# Side-chain changes in an antibody Fv against a Pyramidobacter VRR-NUC domain-containing protein

Target sequence: MLEKDLEKYFNAAAERKGYMSLKFVSPAWRGVPDRIVFGAGRCYLVEFKNGLEGRLSKLQEFMFWRFKIRGFPVTVLRTKEEVDLFVDGLSSVRLSASGDRVDP

Starting Fv: VH: EVQLVESGGGLVQPGGSLRLSCATSGYTYEFYIFHWMRQAPGKGLEWVAGIEPEFGLKSHNQRFMDRFTISVDKSTSTAYMQMNSLRAEDTAVYYCARNDFGDDEDSQTDDRVWGQGTLVTVSS VL: DIQMTQSPSSLSASVGDRVTITCRASQDIYSSLNWYQQKPGKAPKLLIYYASRLASGVPSRFSGSGSGTDYTLTISSLQPEDFATYYCQQDYFAPLTFGQGTKVEIK

This is the structural model for those sequences.
Amino acid sequence: MLEKDLEKYFNAAAERKGYMSLKFVSPAWRGVPDRIVFGAGRCYLVEFKNGLEGRLSKLQEFMFWRFKIRGFPVTVLRTKEEVDLFVDGLSSVRLSASGDRVDP
Amino acid sequence: EVQLVESGGGLVQPGGSLRLSCATSGYTYEFYIFHWMRQAPGKGLEWVAGIEPEFGLKSHNQRFMDRFTISVDKSTSTAYMQMNSLRAEDTAVYYCARNDFGDDEDSQTDDRVWGQGTLVTVSS
Amino acid sequence: DIQMTQSPSSLSASVGDRVTITCRASQDIYSSLNWYQQKPGKAPKLLIYYASRLASGVPSRFSGSGSGTDYTLTISSLQPEDFATYYCQQDYFAPLTFGQGTKVEIK
């Protein structure tokens, strides 16, 4: 499965649970993860790699450590099974008619 | 070849203080992270803290936050750990480790280098 | 904090044996797992990173596998220099945490 196909699969699964998945772009900083994901009052950072053969660059590893120490680990997802595991662990999101967050 | 040398260990009474140093020698990269680990006699490894020198960003084990302070001097590539209010359970070998991030496209993380450790003994 | 539990705590083996050590994380760590070897009086040495990647200069008899919460270090044919203590360590989330160690002893 190509990384872009894995990313599309992730986005669809996350959106079905009410999470907003956005492409993460930082013009000033190289090595940011592929996606920033919001839902249930939480923020997640996600990177996609092609199977066990895919590797992080040194700049990605360094940048991911910076996120980690600020309490935002970057989750590297390599397979459809890992995506399913991650998304299954997310709390479902429900909004009131006023847009306020409502936990189940 | 990068080498790390810890110093500053020794015998100290409970309630006392020590300052550990971790000096880097050899060729180094622009981006790196220092870590401190410890190992009590006959026990396993425990991560104490890490620091990223460019912004001074610290990450530490919360159980040590109020007594141990990590810092770095970029100009000398030397990490420090100030240890205060020492207790008997802090008796351990303290290791520093350095993770360098080169400018090459290689994604391997096997550049991690450890020092040989410095013994801290907290005893009456 | 992510707790790392190794099994067994110790084992006895002969040169040439296949040795398997397991490590379980208290939550999914998405292959952000390292294996270290430590000999008495020495600093730990990195063997495996990212669950399955062999560190530079490490013999090919060492291999790592696993995903999610369950990870394994395998030594395919134990050598005299492999008698040591082995630690797993997660670096998915701070604080970084180690397993309690597995001591591999000569039989």

The site on the VRR-NUC domain-containing protein centred on a helix bearing Lys58, Glu61, Phe62, Trp65, Arg66, Lys68 and Ile69, which the heavy chain (HC) largely covered. The light chain (LC) reached a neighbouring patch around Pro73, Thr75, Leu77 and Phe86. All structures and binding effects described here were computed, and none was measured.

Binder residues are marked HC or LC, and unmarked residues belong to the target. Numbering is sequential along each chain and follows no antibody scheme. Each round was built on and compared with the reference, the best design up to that point.

## Round 1: HC glutamate 54 to isoleucine

HC Glu54, in CDR-H2, only grazed Arg66. One would expect the isoleucine variant to bind more weakly than the reference. It could not be placed reliably on the target, and so faint an original contact did not explain the loss.

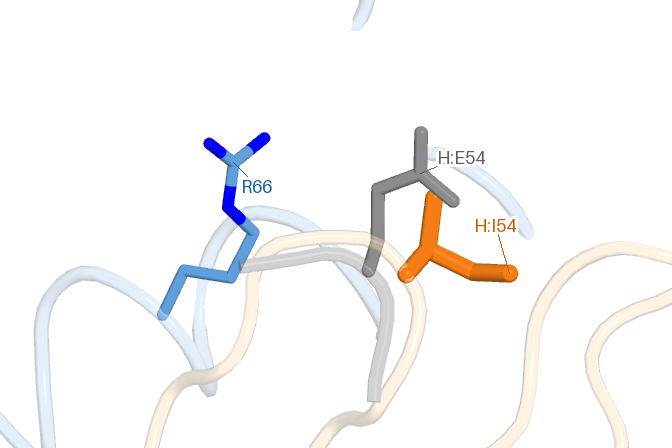
HC glutamate 54 to isoleucine beside Arg66, with the old side chain gray, the new one orange and target residues blue. Only one of the repeated predictions is pictured each time, with dashes for its possible hydrogen bonds; some don't hold up in repeat predictions, and the text doesn't count them.

## Round 2: HC histidine 35 to asparagine and HC aspartate 111 to glutamate

HC His35 in CDR-H1 brushed Trp65, and HC Asp111 in CDR-H3 formed a salt bridge with Lys58. Predicted affinity after both changes stood below that of the reference. No dependable pose emerged. The longer acid may have fitted poorly, or the imidazole may have been missed.

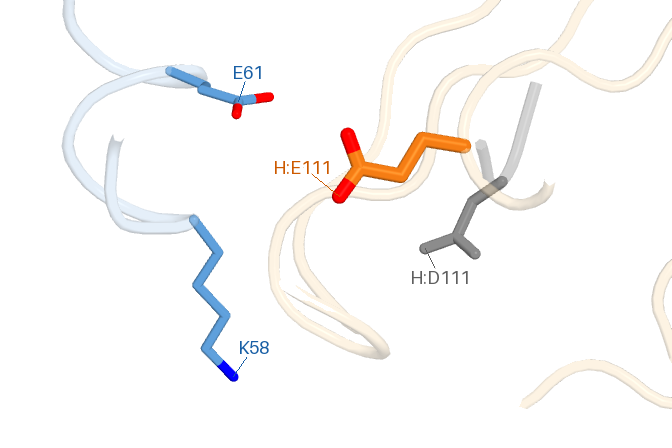
HC aspartate 111 to glutamate, with Lys58 and Glu61.

## Round 3: LC tyrosine 30 to isoleucine

LC Tyr30 in CDR-L1 lay across Thr75, Leu77, Leu85 and Phe86. The isoleucine variant was a weaker predicted binder than the reference. Its placement was uncertain, but a short, branched side chain probably could not span this mostly nonpolar patch as the ring had.

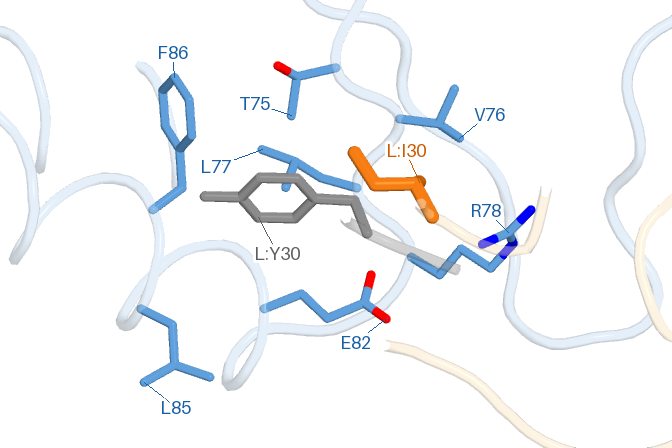
LC tyrosine 30 to isoleucine, near Thr75, Leu77, Leu85 and Phe86.

## Round 4: LC aspartate 91 to serine and LC tyrosine 92 to methionine

In CDR-L3, LC Asp91 made a backbone hydrogen bond to Lys68, while LC Tyr92 rested on Pro73 and Thr75 and hydrogen-bonded to the latter. For this pair, the prediction was looser binding. The new contacts were unresolved. Methionine lacks both ring and hydroxyl, a plausible cost, although the serine may also have contributed.

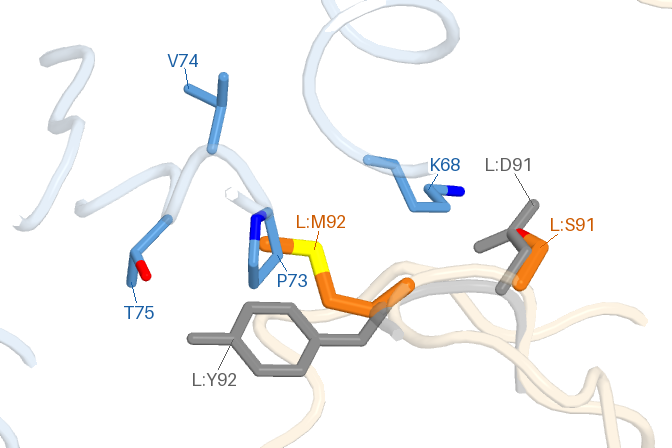
LC aspartate 91 to serine and LC tyrosine 92 to methionine, overlaid on the earlier pose near Lys68, Pro73 and Thr75.

## Round 5: LC phenylalanine 93 to threonine

LC Phe93 in CDR-L3 leaned on the loop residues Gly71 and Pro73. With threonine in its place, the reference was predicted to be far outperformed, and the change was carried forward.

LC Thr93 kept only the Pro73 contact, but packing shifted elsewhere. HC Ile33 gained Ile69, HC Phe101 gained Trp65, HC Glu52 moved from Trp65 to Arg66, and HC Ser107 eased off Arg55. Removing a bulky ring may have let the whole Fv settle better against the helix.

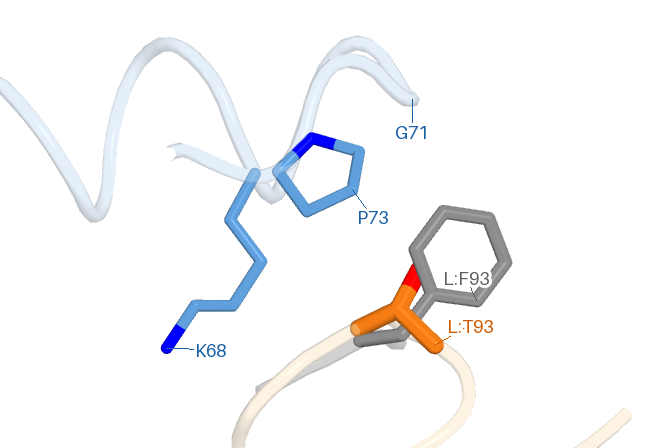
LC phenylalanine 93 to threonine, with Lys68, Gly71 and Pro73.

## Round 6: HC phenylalanine 101 to tyrosine

HC Phe101 in CDR-H3 sat against Glu61, Phe62 and Trp65. One would expect the tyrosine variant to bind far more weakly than the reference.

HC Tyr101 traded Trp65 for Lys58. Among other shifts, HC Ile33 lost Ile69 and LC Asp91 lost Trp65, while LC Ser31 gained a hydrogen bond to Glu82. The added hydroxyl, costly to bury without a partner, probably displaced the ring.

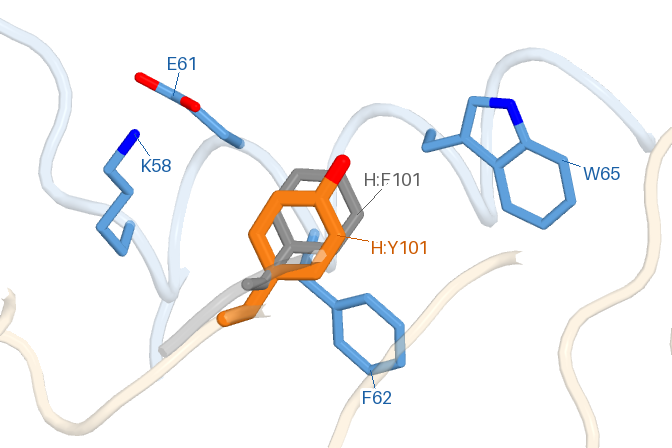
HC phenylalanine 101 to tyrosine, with Lys58, Glu61, Phe62 and Trp65.

## Round 7: HC isoleucine 33 to alanine and HC serine 107 to threonine

HC Ile33 in CDR-H1 contacted Phe62, Trp65 and Ile69, whereas HC Ser107 in CDR-H3 merely skirted Arg55 through Lys58 and Glu61. Computed affinity after these changes fell far below that of the reference, and no clear pose was found. Lost hydrophobic bulk at HC position 33 seemed the likelier cause, though it was not tested alone.

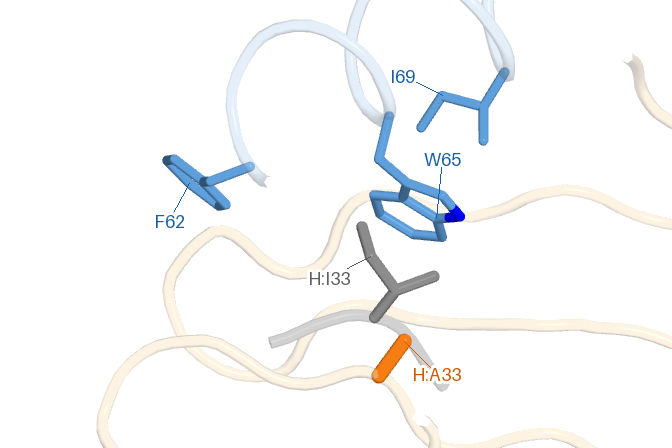
HC isoleucine 33 to alanine, with Phe62, Trp65 and Ile69.

## Round 8: HC aspartate 104 to serine and LC tyrosine 30 to threonine

HC Asp104 in CDR-H3 scarcely reached Lys58, and LC Tyr30 covered Thr75, Leu77 and Phe86. The double variant was modelled as a much weaker binder than the reference. Its position remained unsettled. The result agreed with round 3 in suggesting a need for the ring, without excluding an effect of the serine.

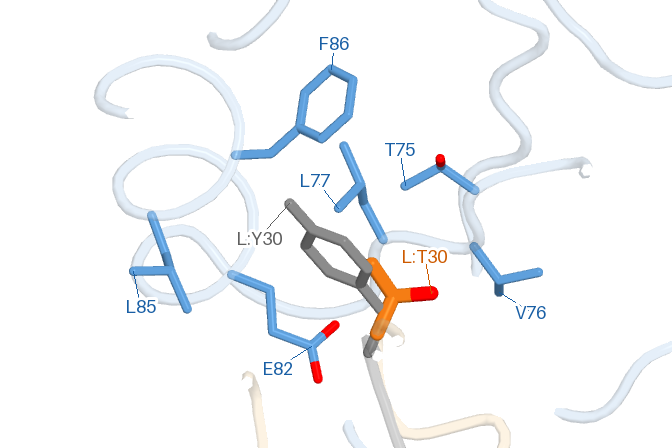
LC tyrosine 30 to threonine, near Thr75, Leu77 and Phe86.

## Round 9: LC alanine 94 to valine

LC Ala94 in CDR-L3 made only glancing contact with Lys68. For valine, the prediction was tighter binding, and this variant became the reference. LC Val94 packed against Lys68, its two extra methyl groups probably filling a small gap beside the lysine's aliphatic stem.

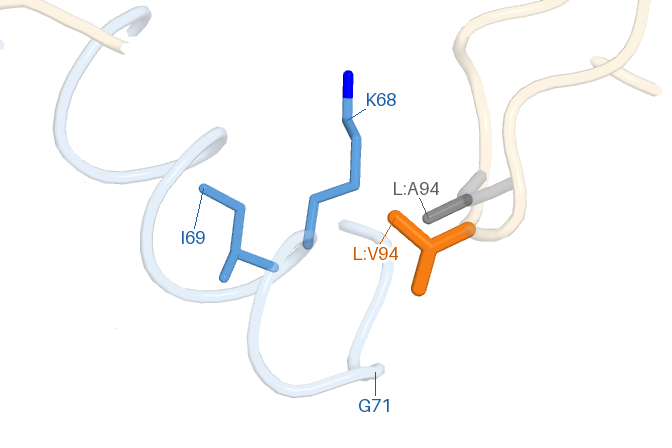
LC alanine 94 to valine, with Lys68, Ile69 and Gly71.

## Round 10: LC tyrosine 30 to lysine and LC tyrosine 92 to methionine

LC Tyr30 met Thr75, Leu77, Leu85 and Phe86, and LC Tyr92 held Pro73 and Thr75, hydrogen bond included. Had these changes gone ahead, the reference would have remained by far the better predicted binder. The variant gave no trustworthy pose. Removing both rings and placing a charge by nonpolar residues probably undermined the LC patch, though each change's share was unknown.

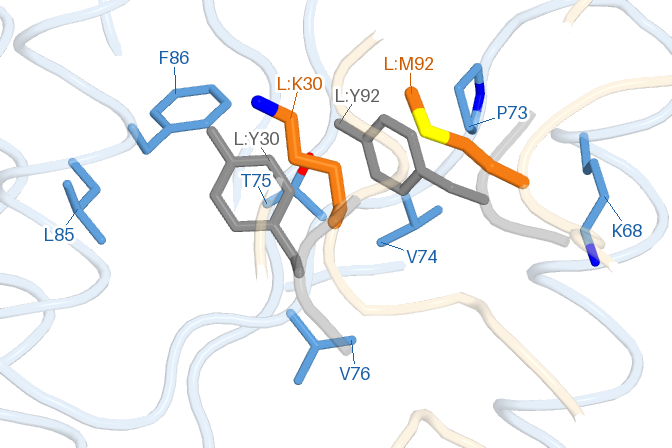
LC tyrosine 30 to lysine and LC tyrosine 92 to methionine, near Pro73, Thr75, Leu85 and Phe86.

## Round 11: HC glutamate 105 to proline and HC glutamine 108 to leucine

In CDR-H3, HC Glu105 lightly touched Lys58, and HC Gln108 lay against Arg55 and hydrogen-bonded to it. One would expect this variant to bind about as tightly as the reference, which was retained. Neither new residue held a steady target contact, and LC Tyr30 lost Leu85, suggesting that these interactions contributed little.

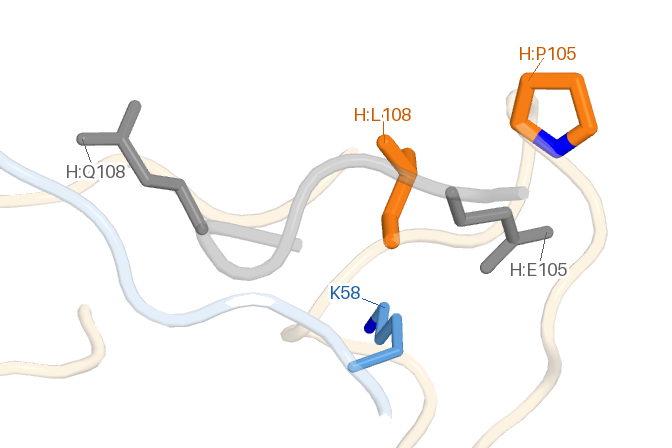
HC glutamate 105 to proline and HC glutamine 108 to leucine near Lys58, with the old binder overlaid on the new pose.

## Round 12: HC phenylalanine 31 to tyrosine

HC Phe31 in CDR-H1 rested against Phe62. Predicted affinity after the change stood roughly level with that of the reference, and it was not adopted. HC Tyr31 kept the contact, although HC Gln108 let go of Arg55. Unlike HC position 101, this site apparently had room for a hydroxyl.

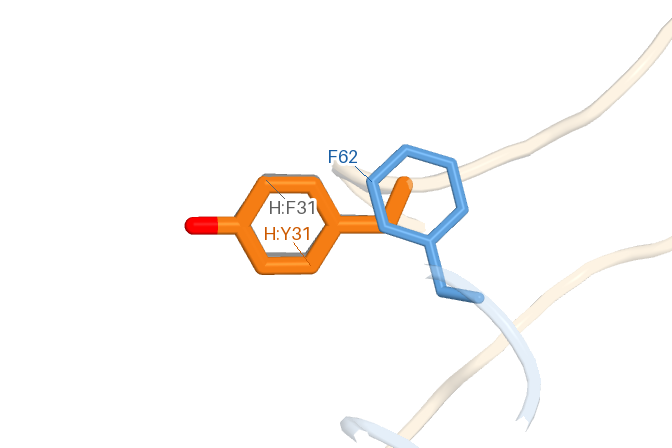
HC phenylalanine 31 to tyrosine, with Phe62.

## Round 13: HC glutamate 54 to isoleucine

In the current reference, HC Glu54 formed a salt bridge with Arg66. The isoleucine variant was essentially no different in predicted binding and was set aside. HC Ile54 reached Phe62 instead, and HC Gln108 lost its hydrogen bond to Arg55. Nonpolar packing may have offset the lost ion pair. The contrast with round 1 suggested that a change's effect depended on the surrounding design.

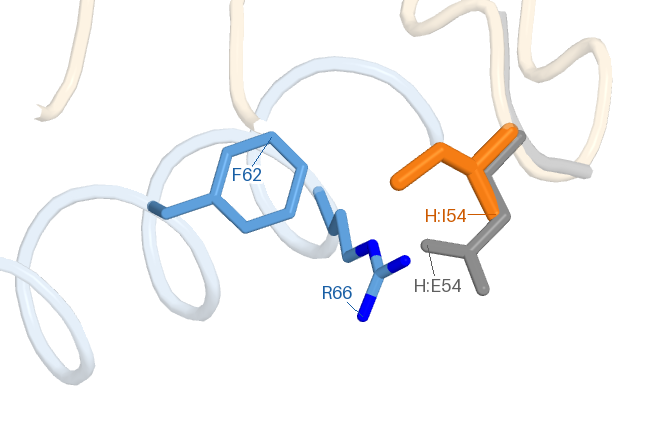
HC glutamate 54 to isoleucine, with Phe62 and Arg66.

## Round 14: HC asparagine 99 to histidine and LC serine 31 to arginine

HC Asn99 in CDR-H3 hardly reached Trp65, and LC Ser31 in CDR-L1 grazed Glu82. For the two together, the prediction was tighter binding, and both entered the reference.

HC His99 packed against Trp65, while LC Arg31 lay on Leu52 and formed a salt bridge with Glu82. Either gain could have been responsible. Together they apparently outweighed the loss of Leu85 by LC Tyr30 and two like-charge approaches, LC Arg31 to Arg78 and HC Asp110 to Glu61.

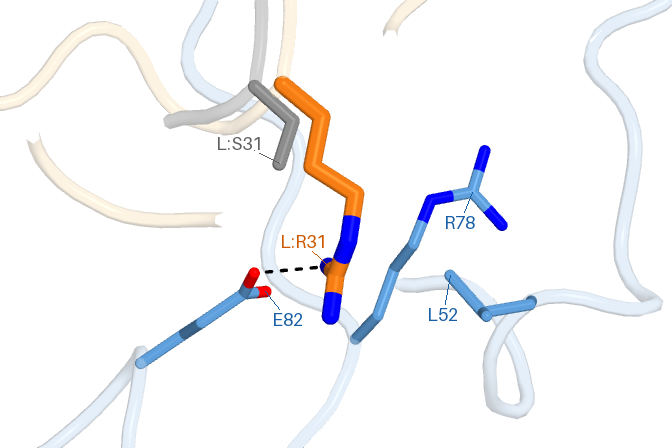
LC serine 31 to arginine, with Leu52, Arg78 and Glu82.

## Round 15: HC aspartate 103 to glutamate

HC Asp103 in CDR-H3 had no persistent contact with the target. With glutamate there, the reference was predicted to be roughly matched, and it stayed in place. HC Glu103 likewise found no partner, consistent with a conservative change outside the contact surface.

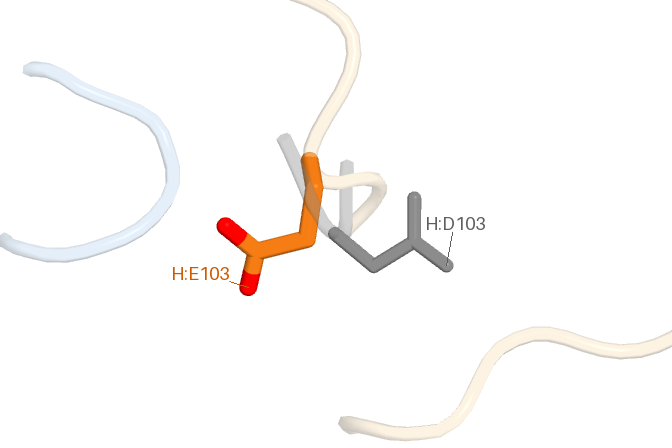
HC aspartate 103 to glutamate, with no target residue near enough to draw.

## Round 16: HC phenylalanine 31 to tyrosine and HC glutamine 108 to leucine

HC Phe31 contacted Phe62, and HC Gln108 hydrogen-bonded to Arg55. One would expect the variant to bind about as tightly as the reference, so neither change was kept. HC Tyr31 stayed on Phe62 and HC Leu108 only brushed Arg55, again suggesting that the hydrogen bond was dispensable.

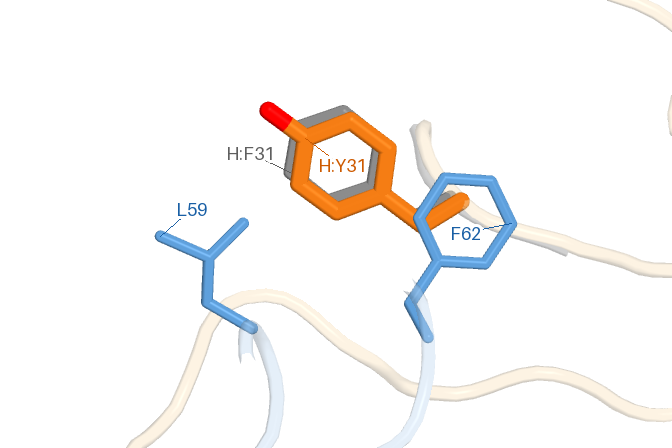
HC phenylalanine 31 to tyrosine, with Leu59 and Phe62.

## Round 17: HC phenylalanine 101 to isoleucine

HC Phe101 still lay against Glu61, Phe62 and Trp65. Modelled affinity after the change stood below that of the reference. HC Ile101 kept all these partners and added Lys58, so contacts alone did not explain the decline. A flat ring may have fitted the target's aromatic pair better than a branched chain did.

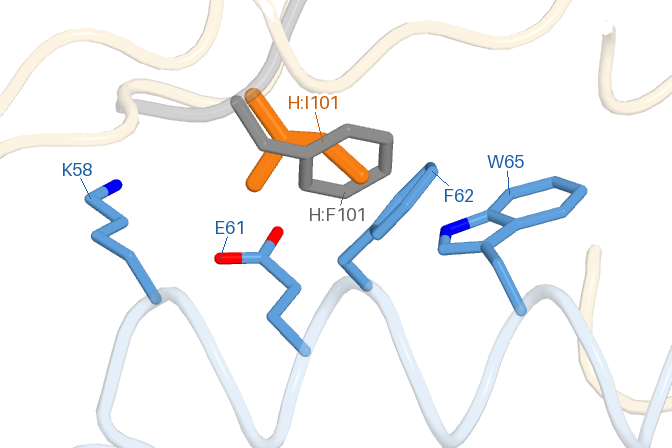
HC phenylalanine 101 to isoleucine, with Lys58, Glu61, Phe62 and Trp65.

## Round 18: LC leucine 96 to glutamate

LC Leu96 in CDR-L3 pressed against Trp65. The glutamate variant was a weaker predicted binder than the reference.

LC Glu96 exchanged that contact for a salt bridge with Lys68. HC Ile33 lost Phe62 and HC His35 lost Trp65, while CDR-H2 repacked onto both rings. The ion pair probably did not repay the cost of bringing a charge into the hydrophobic centre.

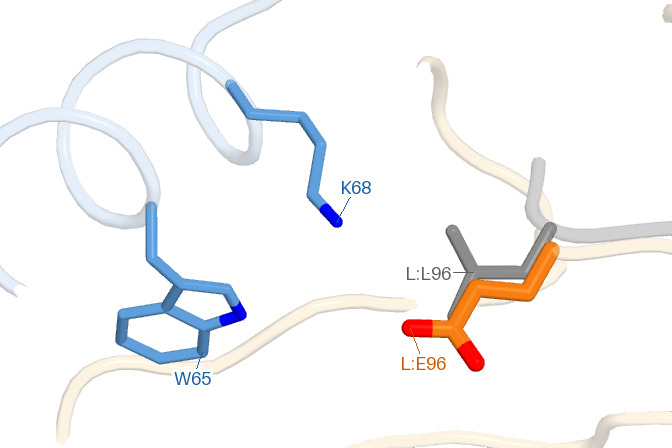
LC leucine 96 to glutamate, with Trp65 and Lys68.

## The resulting design

The best design was that of round 14, combining LC phenylalanine 93 to threonine, LC alanine 94 to valine, HC asparagine 99 to histidine and LC serine 31 to arginine. It was predicted to bind far better than the starting Fv, with a confidently modelled interface.

Final Fv: VH: EVQLVESGGGLVQPGGSLRLSCATSGYTYEFYIFHWMRQAPGKGLEWVAGIEPEFGLKSHNQRFMDRFTISVDKSTSTAYMQMNSLRAEDTAVYYCARHDFGDDEDSQTDDRVWGQGTLVTVSS VL: DIQMTQSPSSLSASVGDRVTITCRASQDIYRSLNWYQQKPGKAPKLLIYYASRLASGVPSRFSGSGSGTDYTLTISSLQPEDFATYYCQQDYTVPLTFGQGTKVEIK

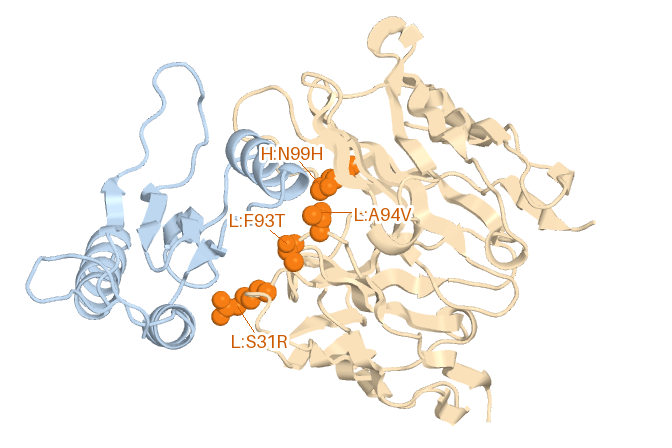
The whole final complex, with the target pale blue, the binder pale orange and side chains that differ from the start as orange spheres.

## What this target wants from a binder

The predictions favoured close, largely nonpolar packing around Phe62 and Trp65, from phenylalanine at HC 101, leucine at LC 96 and probably isoleucine at HC 33. On the patch around Thr75 they favoured tyrosine at LC 30 and, less certainly, at LC 92. In CDR-L3 they preferred compact, branched residues: threonine at LC 93 beside Pro73, and valine at LC 94 against Lys68. Histidine at HC 99 and arginine at LC 31, facing Trp65 and Glu82 respectively, were favoured as a pair.

They argued against a hydroxyl or a branched chain at HC 101, a bulky ring at LC 93, loss of the ring at LC 30, and an acid at LC 96, even one that formed a salt bridge. The changes tried at HC 31, 103, 105 and 108 made little predicted difference, and tolerance at HC 54 depended on the rest of the design.